# Side-chain swaps in a minibinder against a formylmethanofuran dehydrogenase subunit E domain protein

The target was a formylmethanofuran dehydrogenase subunit E domain-containing protein from Desulfuromonadales.

Target sequence: MSELPPHSLFEKIYRRHGHRCPMSTLGGRLGHAARSFLGAVPDDRLSAVYHARTCALDGIFVATGCDESDGRMGVREDGRHLLHLFDHTSGEGVAVSLQKSALEIAWEYRCASQKLDVERPGIGAEELNRREHELESLLDSVLDRLRNLPDDNLLVVQPIKMCPEDGMTLYA

Starting binder sequence: MSFKPFKELYIELSKAAFMLGHEEYEKVFEKAFEELKNNGSPSNEVVKGLIYAIEILMNSDVSEEFRKKLKKLYDEVKEEKESR

Here is the predicted structure of the unmutated complex.
Amino acid sequence: MSELPPHSLFEKIYRRHGHRCPMSTLGGRLGHAARSFLGAVPDDRLSAVYHARTCALDGIFVATGCDESDGRMGVREDGRHLLHLFDHTSGEGVAVSLQKSALEIAWEYRCASQKLDVERPGIGAEELNRREHELESLLDSVLDRLRNLPDDNLLVVQPIKMCPEDGMTLYA
Amino acid sequence: MSFKPFKELYIELSKAAFMLGHEEYEKVFEKAFEELKNNGSPSNEVVKGLIYAIEILMNSDVSEEFRKKLKKLYDEVKEEKESR
């Protein structure tokens, strides 16, 4: 069971991402848990595959140093919230995925935001202002939970091994 | 076409794309909804994107009930595109 990420991780993520975001927050959780599983592995030995092109990529980068620009992050767009992280020297790896519960928490904010967009034409300026304040409060609550819930409430962590033939294209 | 079935399914479509890690299709649904709201009808480019996004969801791990709704919506949007 890994320790919660330091708050400074999320501050860096939001600075990189440009705003506070549930999915980039979950990216930080994915990357931190994966890295913690592998232990004290230097950043330059880590390589990753992520199975969705979402804001989580910013969080994963801040936690692991893996980025598409230097070939250490491969993105497979097959619609899975799934991170594979490898120590490419040893071949040891870990798979970390989001539980449905994590996605449902993040969806709370997204759903409320979309509902406000749907309803916006029918509400006056004072009600809109009130609804926008409520939405900001919801974002605060969602992010607090996503930063502070334990890994076993949000994530599934499974050991794996990197095989030269298995999708090692992300490392070539 | 009024796109009434799309409007009725908008939140469900968005949730499905979100849960499946298809942020790009959430954006397609959002743009289609916005253009429908602002212009009365989505542009031809957005209708093309909408068809593709619905097709991806139809072939994803979704409930059979939702898949039936997707197939019906897909057919309706394709018919609309062909009439343009």

All structures and effects on binding described here were predicted by computer, and none was measured at the bench.

## Phenylalanine in place of Met19

With phenylalanine in place of the binder's Met19, the modelled interface was essentially unchanged. In helix 1, methionine had packed against the target's Lys100, Leu103 and Glu104 and made a backbone hydrogen bond to its His81. The ring kept all of these and also reached Trp107, to no evident benefit. The starting sequence remained the working design.

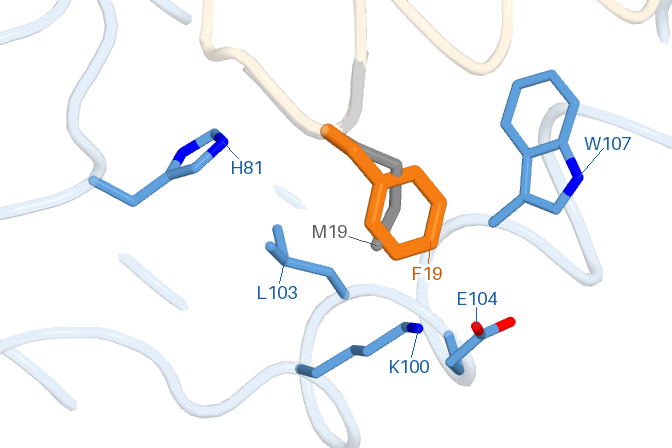
Phenylalanine in place of Met19 near His81, Lys100, Leu103, Glu104 and Trp107, with the old side chain gray, the new one orange and target residues blue. Dashes in these pictures mark polar contacts in a single prediction; some don't hold up in repeat predictions, and the text doesn't count them.

## Histidine in place of Tyr10, aspartate in place of Glu26

The modelled interface deteriorated in this mutant. Tyr10, in helix 1, had rested on the target's Val118, whereas histidine found no steady partner. In helix 2, Asp26 preserved the salt bridge to target Arg110. Lost packing may have been the cost, but the swaps were not tested separately, and both were dropped.

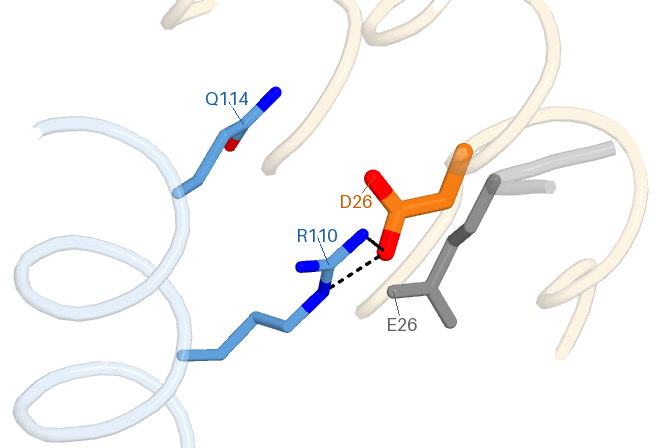
Aspartate in place of Glu26, with target Arg110 and Gln114.

## Phenylalanine in place of His22, threonine in place of Glu34

Together, these swaps improved the modelled interface. His22, in the loop between helices 1 and 2, had lain against target Gly79, and phenylalanine covered Asp78 as well. Thr34, in helix 2, grazed target Val118, where glutamate had made no lasting contact. Elsewhere, binder Glu23 gained a salt bridge to Arg110 and binder Glu26 a hydrogen bond to Gln114. A nonpolar ring may sit well on the exposed backbone around a glycine, though neither swap could be credited alone. This mutant became the working design.

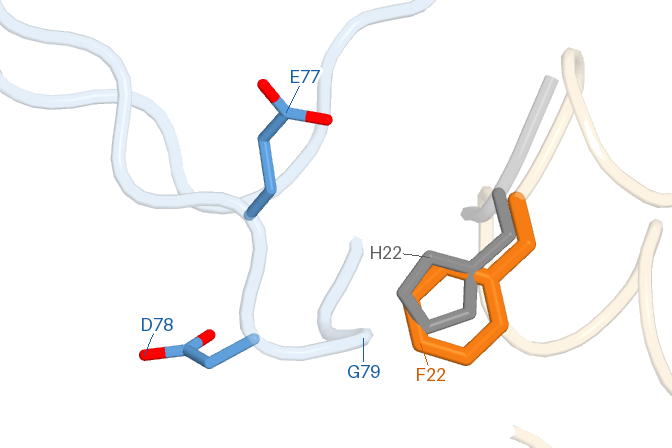
Phenylalanine in place of His22, with target Glu77, Asp78 and Gly79.

## Proline in place of Glu23

Proline left the modelled interface about where it was. At the start of helix 2, Glu23 had packed on target Thr54, hydrogen-bonded to the backbone of Cys55 and paired with Arg110. Proline gave up the polar contacts but packed on Arg53 and Thr54. It is often comfortable at the start of a helix, which perhaps helped offset the loss. The working design kept glutamate.

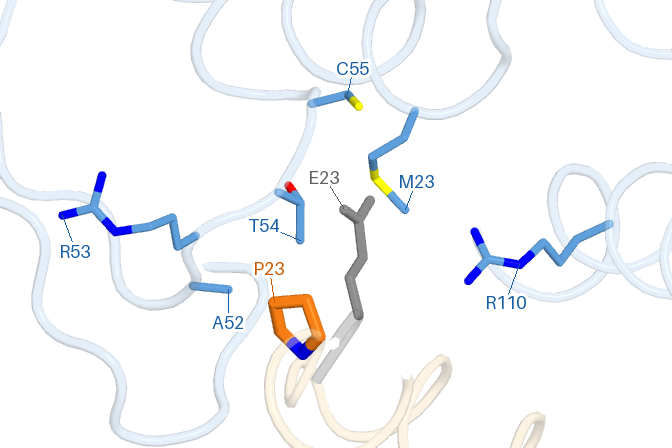
Proline in place of Glu23, with target Arg53, Thr54, Cys55 and Arg110.

## Threonine in place of Phe18

This single swap made the modelled interface deteriorate sharply. From helix 1, Phe18 had nestled among the target's Met23, Leu103, Ala106, Trp107 and Arg110. Threonine retained only the Trp107 contact and the backbone hydrogen bond to His81. The small, polar side chain probably left a largely hydrophobic pocket unfilled, and it was not kept.

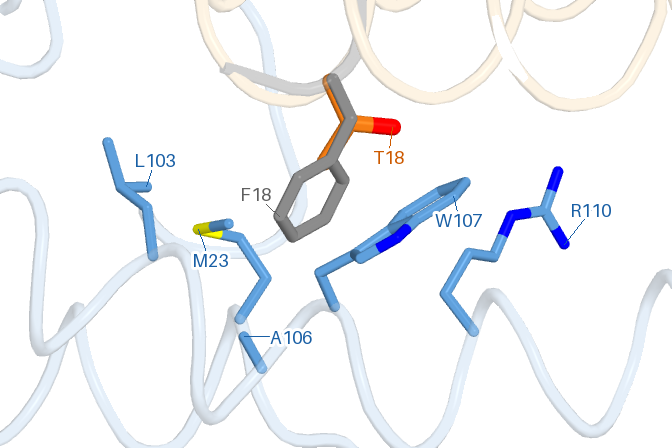
Threonine in place of Phe18, with target Met23, Leu103, Ala106, Trp107 and Arg110.

## Glutamate in place of Phe22, aspartate in place of Glu23

A large deterioration of the modelled interface followed these swaps. Glu22 only brushed the target's Asp78 and Gly79, where the ring had packed. The shorter Asp23 still touched Thr54 but lost Cys55 and Arg110. Added negative charge beside target Asp78 may have compounded the lost contacts. The pair was discarded.

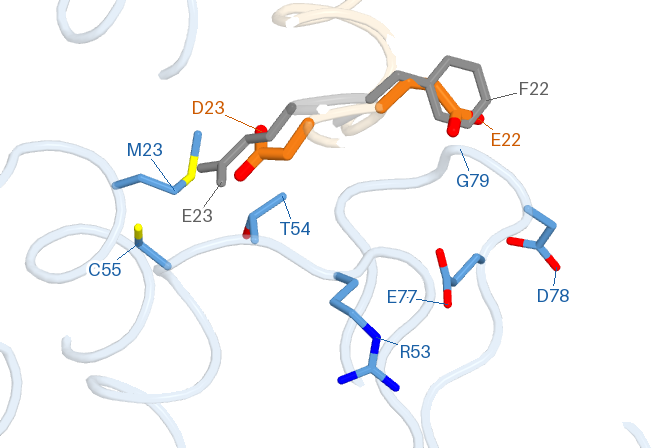
Glutamate in place of Phe22 and aspartate in place of Glu23, with target Thr54, Cys55, Asp78 and Gly79.

## Aspartate in place of Gly21

The modelled interface deteriorated greatly, and the binder shifted on the target. Gly21, in the loop, had made a backbone hydrogen bond to target His81. Aspartate held no steady contact, and binder Glu23 came away from Thr54 and Arg110. The loop may need glycine's small size or its unusual backbone freedom to approach so closely. Glycine stayed.

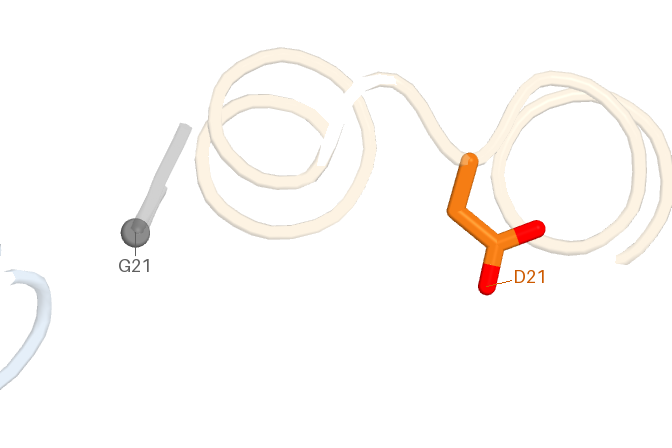
Aspartate in place of Gly21, with the old binder laid onto the new pose and no target residue near enough to draw.

## Methionine in place of both Gly21 and Glu30

Here the modelled interface deteriorated severely, and the binder could not be placed with confidence. Gly21 had bonded to target His81, while Glu30, in helix 2, had sat near the like-charged target Asp117. No new contacts could be trusted. The result was consistent with a need for glycine at position 21, but said little about position 30. Neither swap was retained.

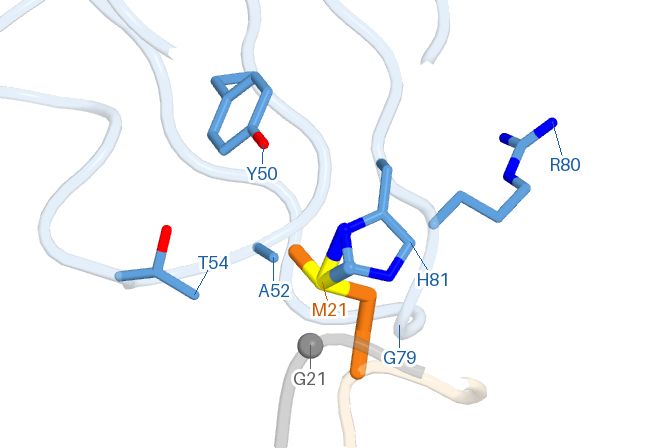
Methionine in place of Gly21, with target Thr54, Gly79, Arg80 and His81.

## Aspartate in place of Glu26, histidine in place of Phe33

This mutant's modelled interface deteriorated. Asp26 kept the salt bridge to target Arg110 but lost the hydrogen bond to Gln114. His33, in helix 2, packed on target Val118 as phenylalanine had, although a more polar ring is plausibly a poorer partner for valine. Either swap could have been responsible, and the working design took neither.

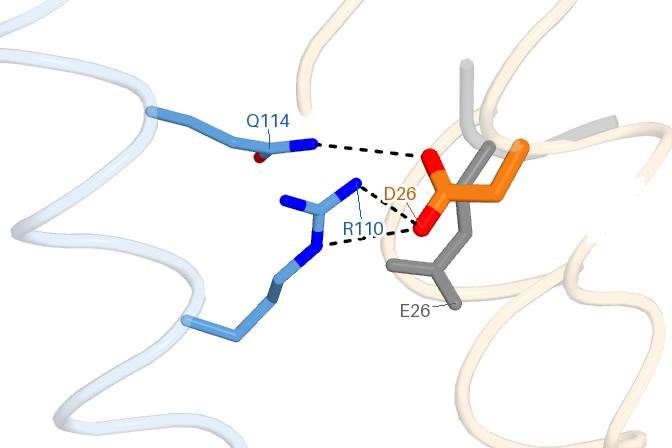
Aspartate in place of Glu26, beside target Arg110 and Gln114.

## Tyrosine in place of both Phe18 and Leu20

The two tyrosines made the modelled interface deteriorate markedly. Tyr18 kept most of phenylalanine's contacts but lost target Leu103. At the end of helix 1, Leu20 had packed on target Gly79, whereas Tyr20 merely skimmed Gly79, Arg80 and His81. The pocket around position 18 may accommodate a hydroxyl poorly, but the second swap clouded that inference. Both were set aside.

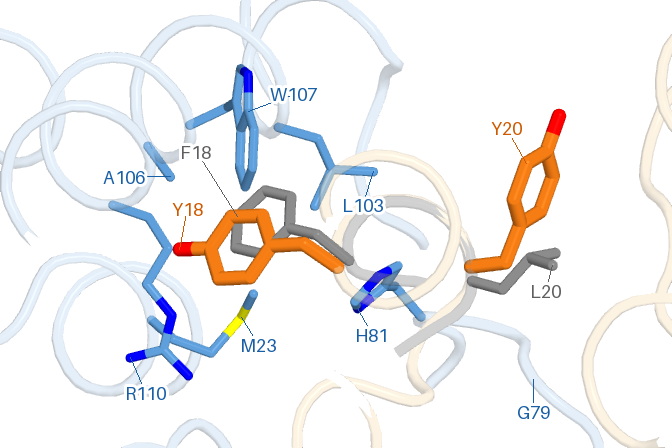
Tyrosine in place of Phe18 and Leu20, with target Met23, Gly79, His81, Leu103 and Trp107.

## Phenylalanine in place of Ile11, valine in place of Phe18

Again the modelled interface deteriorated steeply. In helix 1, Ile11 had only grazed target Trp107, and Phe11 packed on Gln114 and Lys115. Val18, like threonine earlier, kept just Trp107 and the backbone bond to His81. That resemblance suggested that hydrophobicity without enough bulk could not satisfy the pocket. The mutant was rejected.

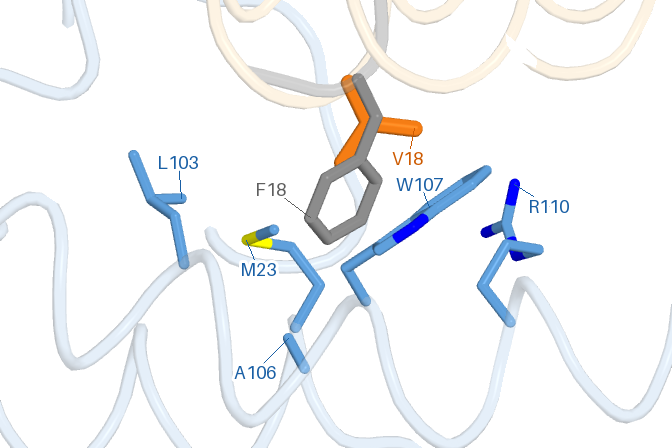
Valine in place of Phe18, with target Met23, Leu103, Ala106, Trp107 and Arg110.

## Arginine in place of Lys15, aspartate in place of Glu30

These charge-preserving swaps made no appreciable difference to the modelled interface. Like lysine, Arg15 in helix 1 paired with target Glu104 and packed on Trp107, but it also approached the positive Lys100. Asp30 moved clear of target Asp117 and paired with Arg110, while binder Glu23 lost that partner. Gains and losses may have cancelled, and the working design stood.

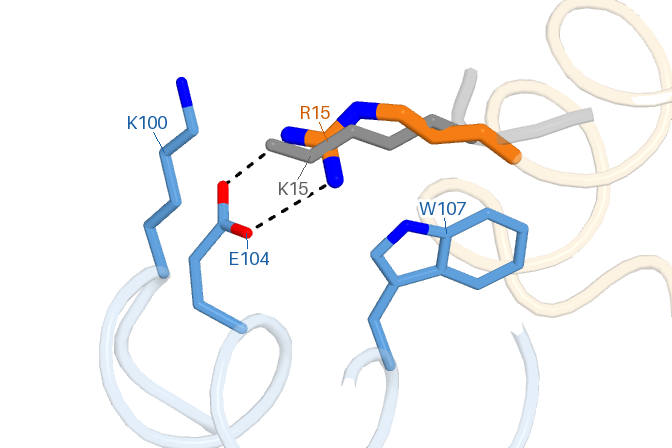
Arginine in place of Lys15, with target Lys100, Glu104 and Trp107.

## Tryptophan in place of Lys15, lysine in place of Glu26

The modelled interface deteriorated heavily with this pair. Trp15 still packed on target Trp107 but could not form the salt bridge to Glu104. Lys26 lay against target Arg110, turning an attraction into a meeting of like charges. Both changes looked electrostatically unfavorable, though their shares were unknown. Neither was carried forward.

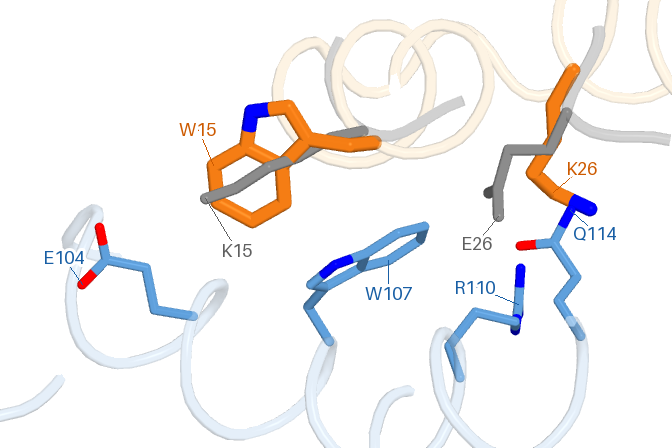
Tryptophan in place of Lys15 and lysine in place of Glu26, with target Glu104, Trp107, Arg110 and Gln114.

## Phenylalanine in place of Met19, serine in place of Glu23

In combination, these swaps caused the modelled interface to deteriorate. Phe19 gained target Glu104 and Trp107 but left Lys100, and binder Lys15 lost its salt bridge to Glu104. Ser23 stayed on Thr54, exchanged the hydrogen bond to Cys55 for one to the Arg53 backbone, and gave up Arg110. Phe19 had been neutral in the starting design, and Pro23 had lost Arg110 harmlessly, so no single cause stood out. Both swaps were dropped.

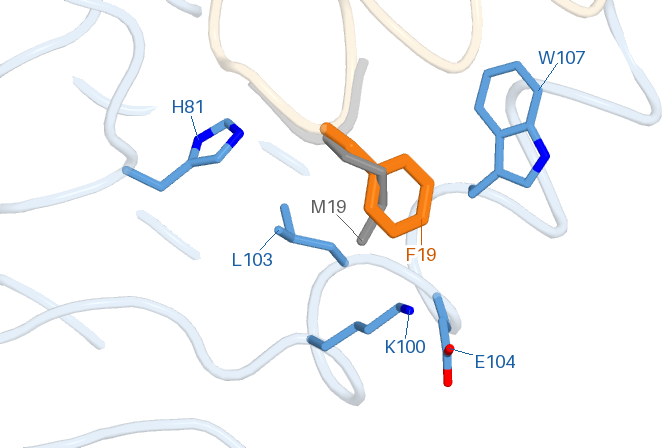
Phenylalanine in place of Met19, beside target His81, Lys100, Leu103, Glu104 and Trp107.

## Histidine in place of Leu20, threonine in place of Glu26

The modelled interface deteriorated here too. His20 made only glancing contact with the target's Gly79, Arg80 and His81, where leucine had packed on Gly79. Thr26 hydrogen-bonded to target Arg110, replacing the salt bridge and losing Gln114. The contacts did not reveal which swap mattered, and the working design was left as it was.

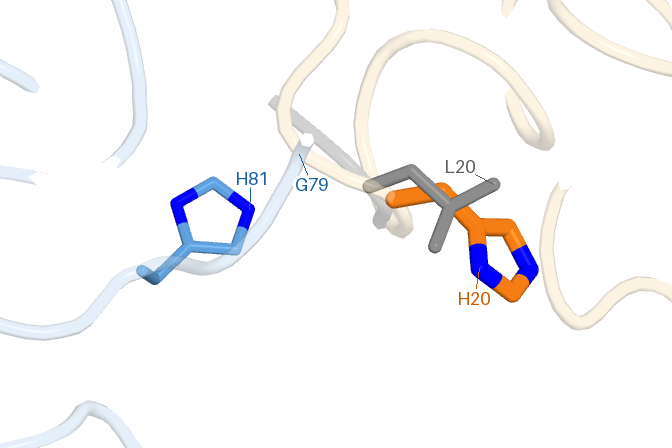
Histidine in place of Leu20, with target Gly79 and His81.

## Valine in place of Glu26

Valine alone improved the modelled interface. It surrendered glutamate's salt bridge to target Arg110 and hydrogen bond to Gln114, and instead packed against Arg110, presumably along its nonpolar stem. Binder Glu30 now supplied both polar contacts and no longer crowded Asp117, while binder Tyr10 packed on Gln114 and Val118. Valine may thus have added packing while a neighbor took over the charge pairing. This mutant became the working design.

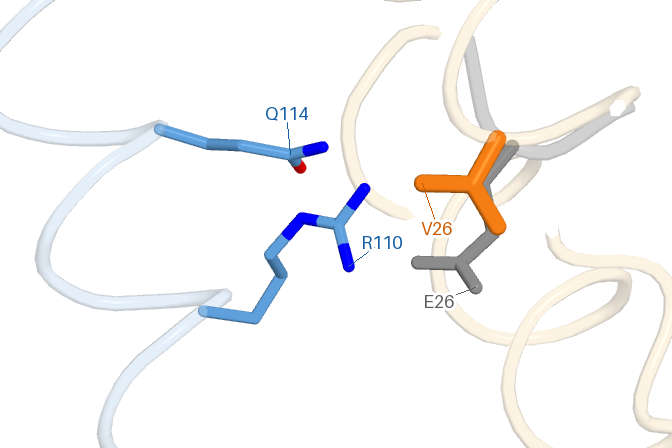
Valine in place of Glu26, with target Arg110 and Gln114.

## The resulting design

The best design overall carried phenylalanine in place of His22, valine in place of Glu26 and threonine in place of Glu34. Its modelled interface was confidently predicted and greatly improved over the start.

Final binder sequence: MSFKPFKELYIELSKAAFMLGFEEYVKVFEKAFTELKNNGSPSNEVVKGLIYAIEILMNSDVSEEFRKKLKKLYDEVKEEKESR

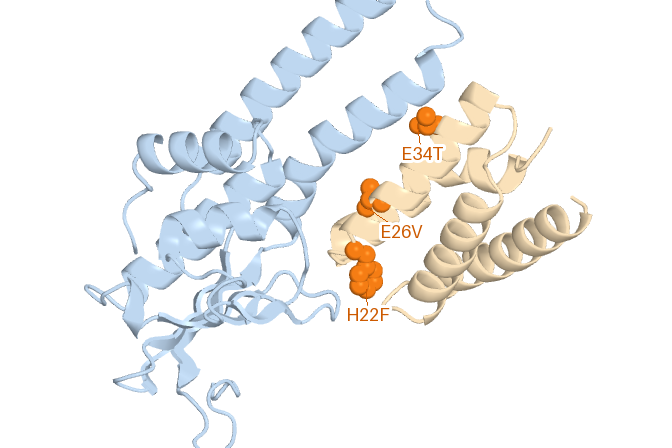
The whole final complex, with the target pale blue, the binder pale orange and the side chains that differ from the start as orange spheres.

## What this target wants from a binder

The predictions favored two features most clearly: phenylalanine at binder position 18, against the target's Met23, Ala106 and Trp107, and glycine at position 21, bonded to its His81. Every mutant that replaced either fared far worse.

Around these, they favored a nonpolar ring at position 22 over target Gly79, adopted together with Thr34, and valine at position 26 against target Arg110, flanked by glutamates at 23 and 30. Position 19 accepted methionine or phenylalanine, and position 23 tolerated proline. Evidence from paired swaps also pointed to a positive side chain at position 15 for target Glu104, and to keeping Leu20, along with Tyr10 and Phe33 over target Val118.

The changes to avoid were a smaller side chain at position 18, a side chain at position 21 and, less certainly, like charges facing the target's Asp78 or Arg110.